Q: What is the target, and where does the binder sit?

A: It is a DUF86 domain-containing protein from the Patescibacteria group. An antibody Fv covers a mostly helical site, a hydrophobic patch bordered by charged residues. All structures and binding effects here are computed, not measured.

Q: The target sequence is: MKKTDLVYVQDMIASINQIEKFLKETDFDGFVQDDRTQFAVFYALEVVGEAANKLSKEFRAENSQVPVREAVEMRNILIHGYDEIKLEIVWKTIYDHVFPLRKQLEEIAANIPLDQR

The starting Fv is: VH: QVQLQQSGPRLVRPSQTLSLTCAISGDSISKSLVLWSWIRQSPSRGLEWLGRTIGDEFSDNDYAVSVKSRITVNPDTSRNQFTLQLNSVTPEDTALYYCARSEILFLNIASFHFQYWGQGTLVTVSS VL: QSALTQPASVSGSPGQSITISCTGTSSDVGNYKYVNWYQQHPDKAPKVLLYESSKRASGVSSRFSGSKSGNTASLTISGLQAEDQADYHCSSYAKGNPVVFGGGTKLTVL

The two are predicted to dock like this:
């Protein structure tokens, strides 16, 4: 794992934390009716994928359980296929994939030796 | 081990509703981001995807344009199964019908492929 | 009805390599979207061989490989064997229909 990978991991965590903040006390019906929150969430998801794309080959080999490729492809779909994305799939992806991804990244960041921080 | 078991009538008269059931074992119809589809096959048209449910009674379903006005795909969470209803059938709806399972990870609809298939049900539409 | 064009049939002898093409447009095969490949033996459901254009499904021999260039995807079967005799279908995502299949290719092993 390269020293710069910690920066990208922290960027991903920070962006996922923003998603959680944007969705605080919002249910799916509220999300569907709130264009401002939708745009904020989509942008934050794109940032997650962009930071994931910068992760080194070494990071990906050492942490093959982390769905880095899938996060990168999520960004590509948001950029190129936005008009074909259903909000229910976005909502379920956040709770079932993106929030668990944050937990994995937090565990990785916590285990990095101090001399590499 | 995911298995899909189909059932339903094999002969349907024109103008009636074709109705098929797909029972799921080894998985839950409610599993998040799993899609449950109906696909049919005929000599003249090959394989055709018809529609899908995401297994949530409140979710919008997605249907092929060619059948959108006539099709309903419904989950039944209590029986762990899903159904196809195709209204106003004609002899052109005669086909081998399959149910199938696919999975989406991180919005990746571009890799939408069918890992598990039912055994197939040949449905004949004739008078 | 098929938006994806496949040859109707292909043949080869045991041990040879054959390639089956799947041609679409810039709005399906030629975009960021993937092509999937299915093998179907007589009286059986299709079985996924390749997904995301080149990834082999679990248990699929390395004799099966896939590629995509421009608006055309290719399935290559090397070291052709008698059990490879089957129908082969490609599929891709298309606007308005999340899955569109090719017309299918019958492979005959001579």
């Amino acid at each position: 794992m390269k020293k710069t990978d910690l920066v990208y991991v922290q960027d991903m965590i920070a962006s996922i934390n923003q998603i959680e903040k944007f969705l605080k006390e919002t249910d799916f019906d509220g999300f569907v009716q709130d264009d401002r929150t939708q745009f904020a969430v989509f942008y934050a998801l794109e940032v997650v994928g962009e930071a994931a794309n910068k992760l080194s080959k070494e990071f990906r080999a050492e942490n093959s359980q982390v769905p880095v490729r899938e996060a990168v492809e999520m960004r590509n779909i948001l950029i190129h296929g936005y008009d074909e994305i259903k909000l229910e799939i976005v909502w379920k992806t956040i709770y079932d994939h993106v929030f668990p991804l944050r937990k994995q990244l937090e565990e990785i960041a916590a285990n990095i030796p101090l001399d590499q921080r | 081990q995911v298995q899909l078991q189909q059932s339903g009538p094999r002969l349907v008269r024109p103008s009636q509703t074709l109705s098929l059931t797909c029972a799921i074992s080894g998985d839950s119809i409610s599993k998040s981001l799993v899609l449950w589809s109906w696909i049919r096959q005929s000599p003249s048209r090959g394989l055709e995807w018809l529609g899908r449910t995401i297994g949530d009674e409140f979710s919008d379903n997605d249907y092929a344009v060619s059948v959108k006005s006539r099709i309903t795909v419904n989950p039944d969470t209590s029986r762990n199964q899903f159904t196809l209803q195709l209204n106003s059938v004609t002899p052109e709806d005669t086909a081998l019908y399959y149910c199938a399972r696919s999975e989406i990870l991180f919005l990746n609809i571009a890799s939408f492929h069918f890992q598990y298939w039912g055994q197939g049900t040949l449905v004949t539409v004739s008078s | 009805q098929s938006a994806l064009t496949q040859p109707a049939s292909v043949s080869g002898s045991p041990g040879q390599s054959i390639t089956i093409s799947c041609t679409g447009t810039s709005s399906d095969v030629g975009n960021y979207k993937y092509v999937n490949w299915y093998q179907q033996h007589p009286d059986k459901a299709p079985k996924v061989l390749l997904y995301e254009s080149s990834k082999r499904a679990s248990g699929v021999s390395s004799r099966f490989s896939g590629s995509k260039s421009g608006n055309t995807a290719s399935l290559t079967i090397s070291g052709l064997q008698a059990e490879d005799q089957a129908d082969y279908h490609c599929s891709s995502y298309a606007k308005g229909n999340p899955v569109v299949f090719g017309g299918g290719t019958k492979l005959t092993v001579l």

How are residues identified?

A: Numbering is sequential along each chain. Binder residues carry VH or VL; the others are the target's. Each mutant is compared with the parent, the best design so far.

Q: What does arginine in place of VL Lys55 do?

A: The lysine lies against Arg69 despite their like charges. The mutant comes out ahead in the prediction and becomes the parent. Arginine keeps both the contact and the charge, so the contacts leave the gain unexplained.

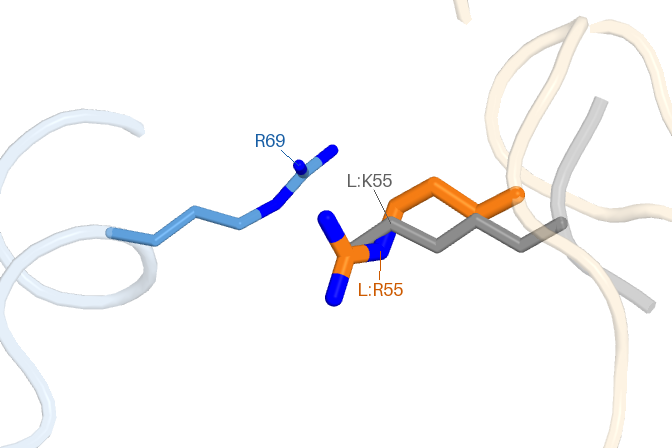
Arginine (orange) in place of VL Lys55 (gray), beside the target's Arg69 (blue). These views use one predicted model apiece and draw its polar contacts as dashes; the text counts only contacts that most of the models share.

Q: And tyrosine in place of VH Ile104?

A: This CDR-H3 isoleucine rests on Ile89. The replacement is predicted to impair binding severely. No reliable bound structure emerges, though the ring may simply be too bulky.

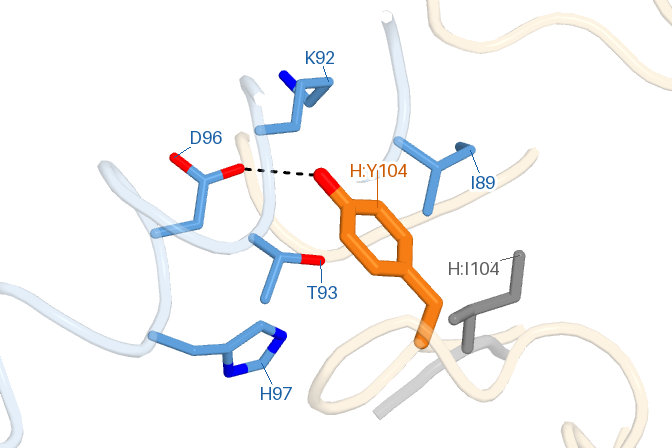
Tyrosine in place of VH Ile104, with Ile89, Lys92 and Thr93.

Q: What about isoleucine in place of VH Phe106, with glutamate in place of VL Gly96?

A: The phenylalanine nestles among Pro67, Glu70, Met74, His97, Val98 and Leu101, with a backbone hydrogen bond to His97. The glycine grazes Asp83. This pair falls far behind in the prediction. Its placement is uncertain, and this mutant cannot separate the two effects.

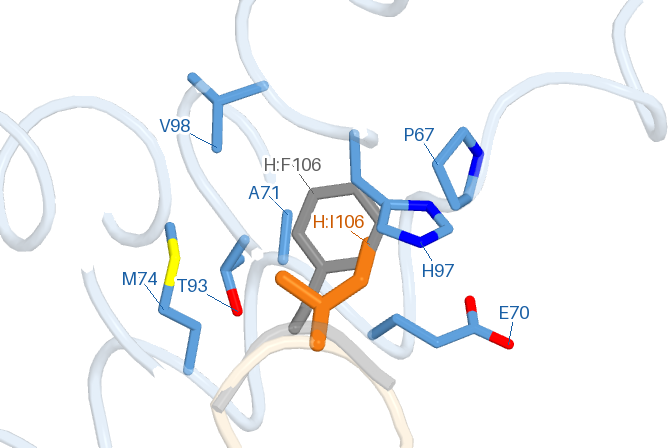
Isoleucine in place of VH Phe106, with Pro67, Met74 and His97.

Q: Proline in place of VH Leu105?

A: The leucine leans on Glu70. Predicted binding is much poorer, with no dependable model of the complex. Proline restricts the backbone and might distort CDR-H3.

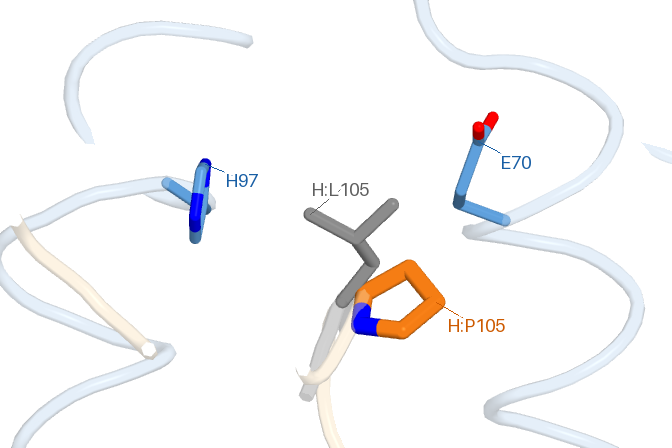
Proline in place of VH Leu105, near Glu70 and His97.

Q: How about methionine in place of VH Ile104 and valine in place of VH Leu105?

A: The originals touch Ile89 and Glu70, respectively. The mutant comes out behind in the prediction. Both contacts survive, but VH Phe106 loses its hydrogen bond to His97, suggesting that even hydrophobic replacements can shift this loop.

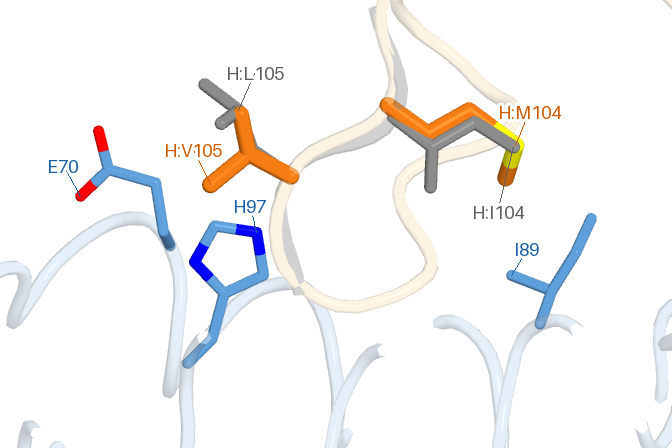
Methionine and valine in place of VH Ile104 and VH Leu105, with Glu70, Ile89 and His97.

Q: Valine in place of VH Ile29, with leucine in place of VH Ile54?

A: The first has no lasting target contact; the second meets Glu88. Together the replacements are predicted to improve binding, and both are kept. Leucine brushes Ile89 and VL Tyr93 regains packing against Glu84, while VH Ser59 loses a hydrogen bond to Glu88. These mixed changes offer no clear reason.

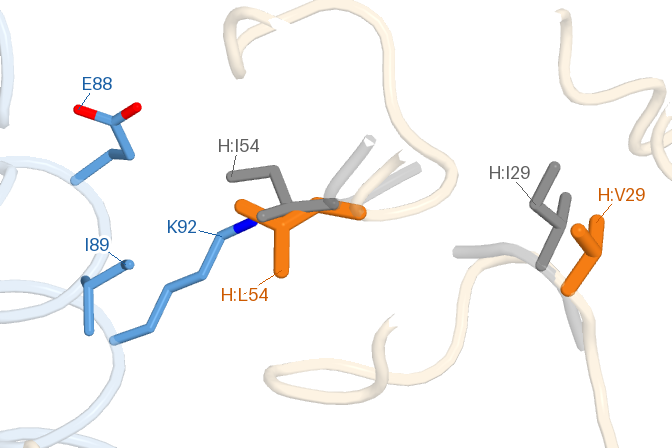
Leucine and valine in place of VH Ile54 and VH Ile29, with Glu88, Ile89 and Lys92.

Q: What happens with phenylalanine in place of VH Leu107?

A: The leucine fits among Met74, Leu78, Ile89, Val90 and Thr93. The prediction puts this mutant far behind. The ring keeps those neighbours and adds Ile77, and a backbone hydrogen bond to Thr93 appears. However, the VH Phe106 bond to His97 and the VL Lys33 salt bridge to Glu73 disappear. The extra bulk probably disturbs the surrounding fit.

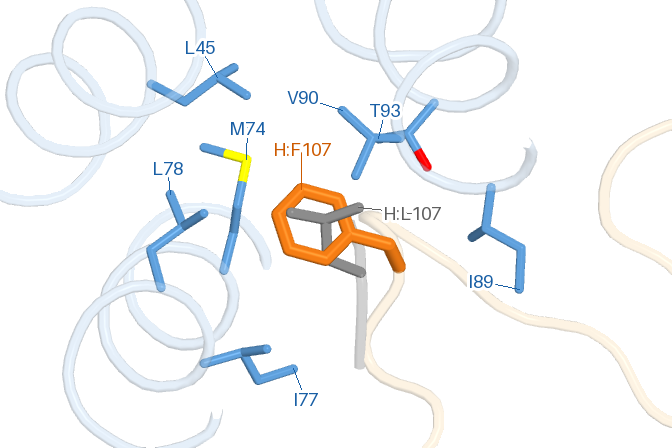
Phenylalanine in place of VH Leu107, among Met74, Ile77, Leu78 and Thr93.

Q: Glycine in place of VH Asp60, and tryptophan in place of VL Tyr34?

A: The aspartate makes a backbone hydrogen bond to Lys86; the tyrosine bonds to Glu73 and touches Ile77. The pair is predicted to impair binding. Glycine only skims Lys86 and Glu88, and tryptophan meets Glu73 without a hydrogen bond. Either lost bond could matter.

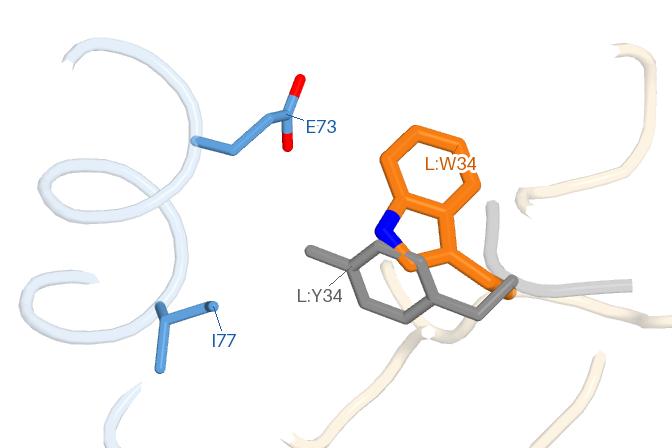
Tryptophan in place of VL Tyr34, beside Glu73 and Ile77.

Q: And tryptophan in place of VH Ile109, with valine in place of VL Tyr34?

A: The isoleucine contacts Ile89, and the tyrosine Glu73 and Ile77. This mutant trails the parent in the prediction. Tryptophan lies against Ile77 and Glu84, valine has no stable contact, and VL Lys33 trades Glu73 for Glu84. Taking those partners from Glu73 may contribute.

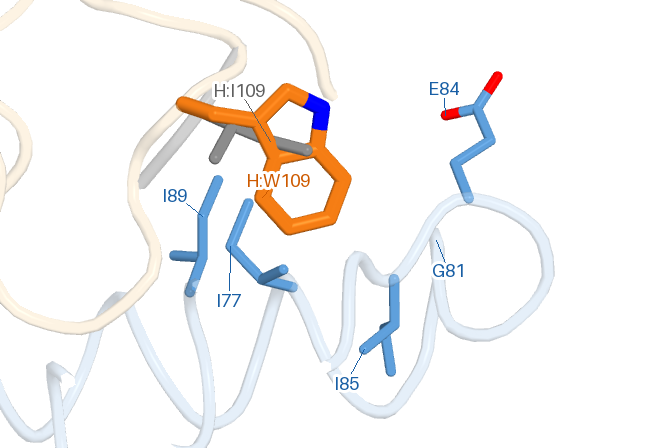
Tryptophan in place of VH Ile109, with Ile77, Glu84 and Ile89.

Q: Aspartate in place of VL Arg55, plus tyrosine in place of VL Lys95?

A: The arginine sits against Arg69, and the lysine just reaches Glu84. The replacements are predicted to impair binding. Yet aspartate forms a salt bridge with Arg69, and tyrosine hydrogen-bonds to the backbone of Glu84 and Lys86. VL Tyr93 loses its packing against Glu84, but the contacts do not readily explain the result.

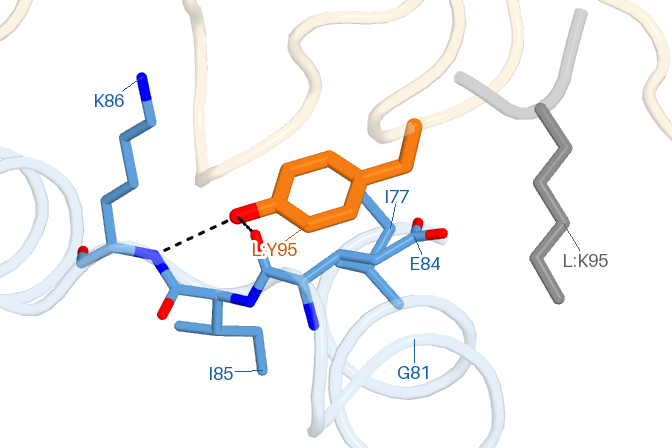
Tyrosine in place of VL Lys95, near Glu84, Ile85 and Lys86, with the parent overlaid on the mutant's pose.

Q: What does arginine in place of VH Ala110 do?

A: The alanine makes only glancing contact with Ile77. Arginine comes out ahead in the prediction and is carried forward. It lies along Ile77, hydrogen-bonds to the His80 backbone and forms a salt bridge with Glu84. Its long stem and positive tip seem to suit a spot where hydrophobic surface meets an acidic edge.

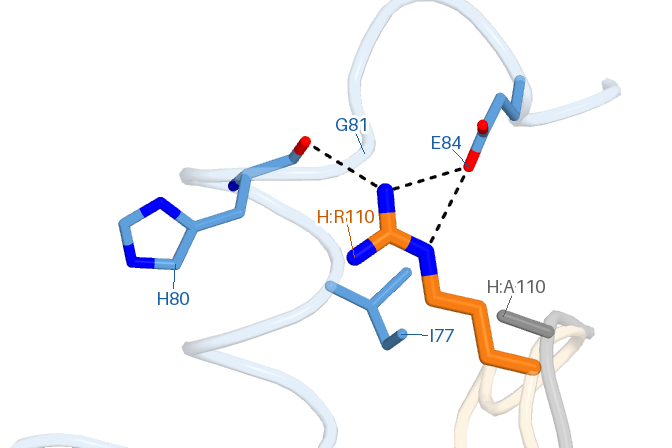
Arginine in place of VH Ala110, with Ile77, His80 and Glu84.

Q: Serine in place of VH Asp60, with valine in place of VL Ser53?

A: In this parent the aspartate hardly reaches Lys86, and VL Ser53 has no regular partner on the target. The pair is predicted to improve binding greatly, giving a new parent. VH Ser60 settles against Lys86 with a backbone hydrogen bond and also bonds to Glu88, while valine makes no consistent contact. A small neutral hydroxyl plausibly suits Glu88 better than a negative charge does, though neither replacement appears alone.

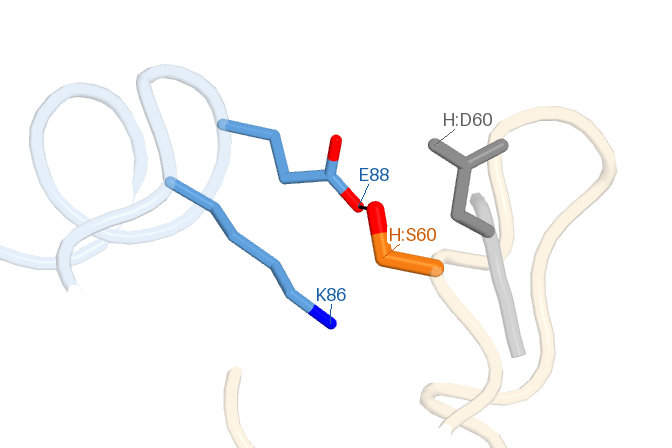
Serine in place of VH Asp60, beside Lys86 and Glu88.

Q: Tyrosine in place of VH His113?

A: The histidine has no persistent target contact. The mutant comes out about level in the prediction, so the parent stays. Tyrosine likewise finds no partner, which probably explains the indifference.

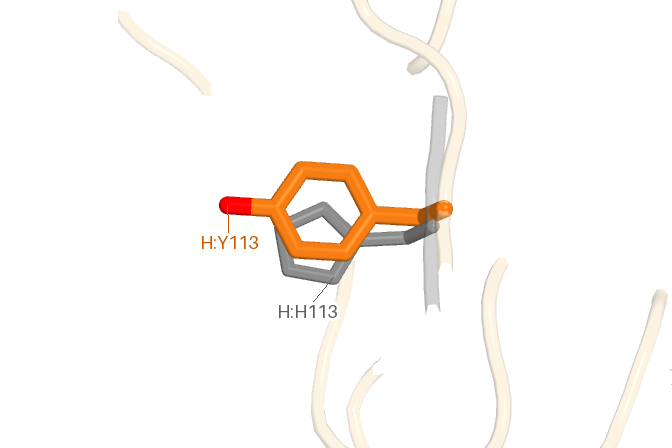
Tyrosine in place of VH His113, with no target residue near enough to show.

Q: How about valine in place of VH Leu54 and threonine in place of VH Asn108?

A: The leucine now covers Glu88 and Ile89, and the asparagine touches Ile77. This mutant lands far behind in the prediction. Valine merely grazes Lys92, threonine meets Glu73 instead, and VH Ser60 loses its backbone bond to Lys86. Poorer seating of either loop could be responsible.

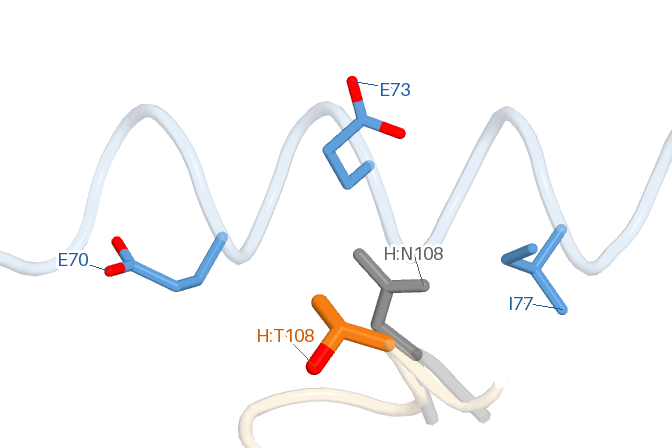
Threonine in place of VH Asn108, with Glu70, Glu73 and Ile77.

Q: Aspartate in place of VH Leu107, with glutamine in place of VL Tyr34?

A: The leucine occupies the hydrophobic patch around Met74, and the tyrosine bonds to Glu73. Predicted binding drops sharply, and no trustworthy arrangement emerges. Burying a charge is probably costly, although the glutamine may contribute too.

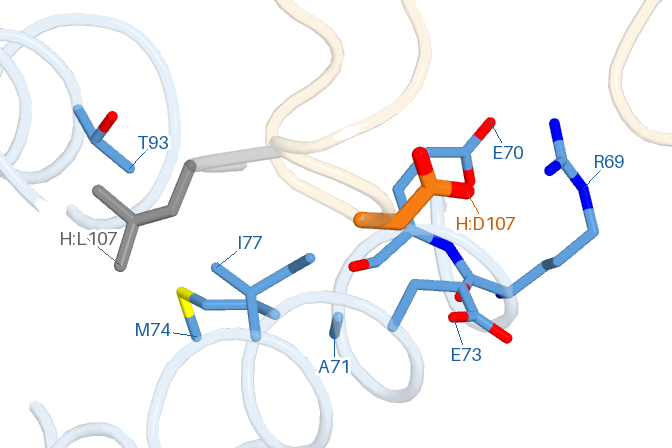
Aspartate in place of VH Leu107, overlaid on the parent's pose, near Met74, Ile77 and Thr93.

Q: And isoleucine in place of VH Phe106 by itself?

A: The ring still sits in its pocket between Pro67, Met74 and His97. The mutant comes out far behind in the prediction, without a reliable bound structure. This replacement therefore suffices for a large loss, probably because a shorter, branched side chain cannot fill the ring's space.

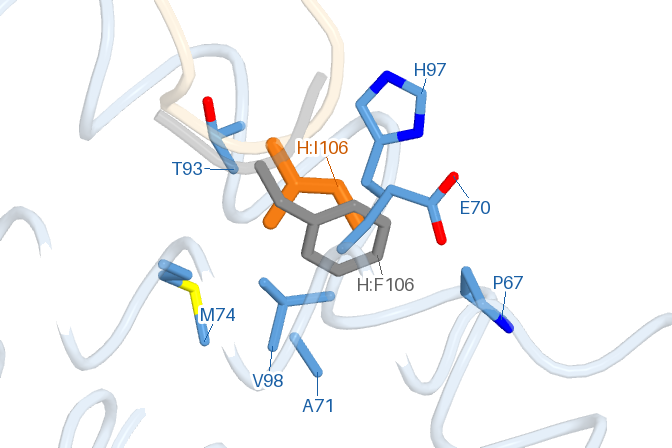
Isoleucine in place of VH Phe106, with Glu70, Met74, His97 and Val98.

Q: Which design ranks best overall?

A: The one carrying VH Val29, VH Leu54, VH Ser60, VH Arg110, VL Val53 and VL Arg55. It is far ahead of the start in the prediction, with a confidently modelled interface.

Its sequence is: VH: QVQLQQSGPRLVRPSQTLSLTCAISGDSVSKSLVLWSWIRQSPSRGLEWLGRTLGDEFSSNDYAVSVKSRITVNPDTSRNQFTLQLNSVTPEDTALYYCARSEILFLNIRSFHFQYWGQGTLVTVSS VL: QSALTQPASVSGSPGQSITISCTGTSSDVGNYKYVNWYQQHPDKAPKVLLYEVSRRASGVSSRFSGSKSGNTASLTISGLQAEDQADYHCSSYAKGNPVVFGGGTKLTVL

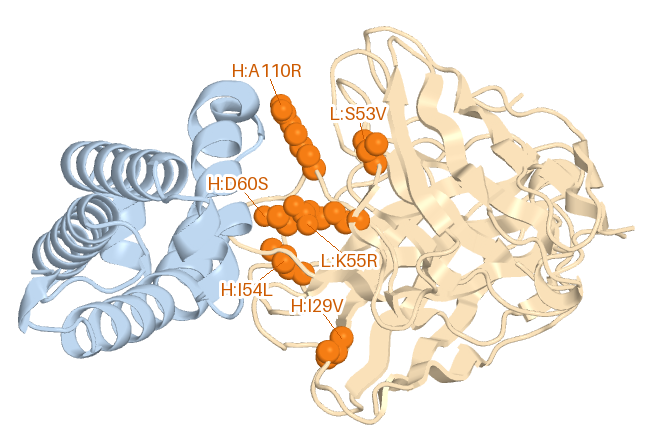
The whole complex, with the target pale blue, the binder pale orange and the side chains that differ from the start as orange spheres.

Q: What does this target want from a binder?

A: The predictions favor a closely fitted hydrophobic CDR-H3: an aromatic ring at VH 106 and leucine at VH 107, supported by VH Ile104 and VH Leu105. Around it they favor polar partners for the acidic rim, with VH Arg110 reaching Glu84, VL Tyr34 bonding to Glu73 and VH Ser60 bonding to Glu88, though the evidence for the latter two comes from paired replacements. They argue against large rings at VH 104 or VH 107, proline at VH 105, isoleucine at VH 106 and, probably, a charge in the hydrophobic patch.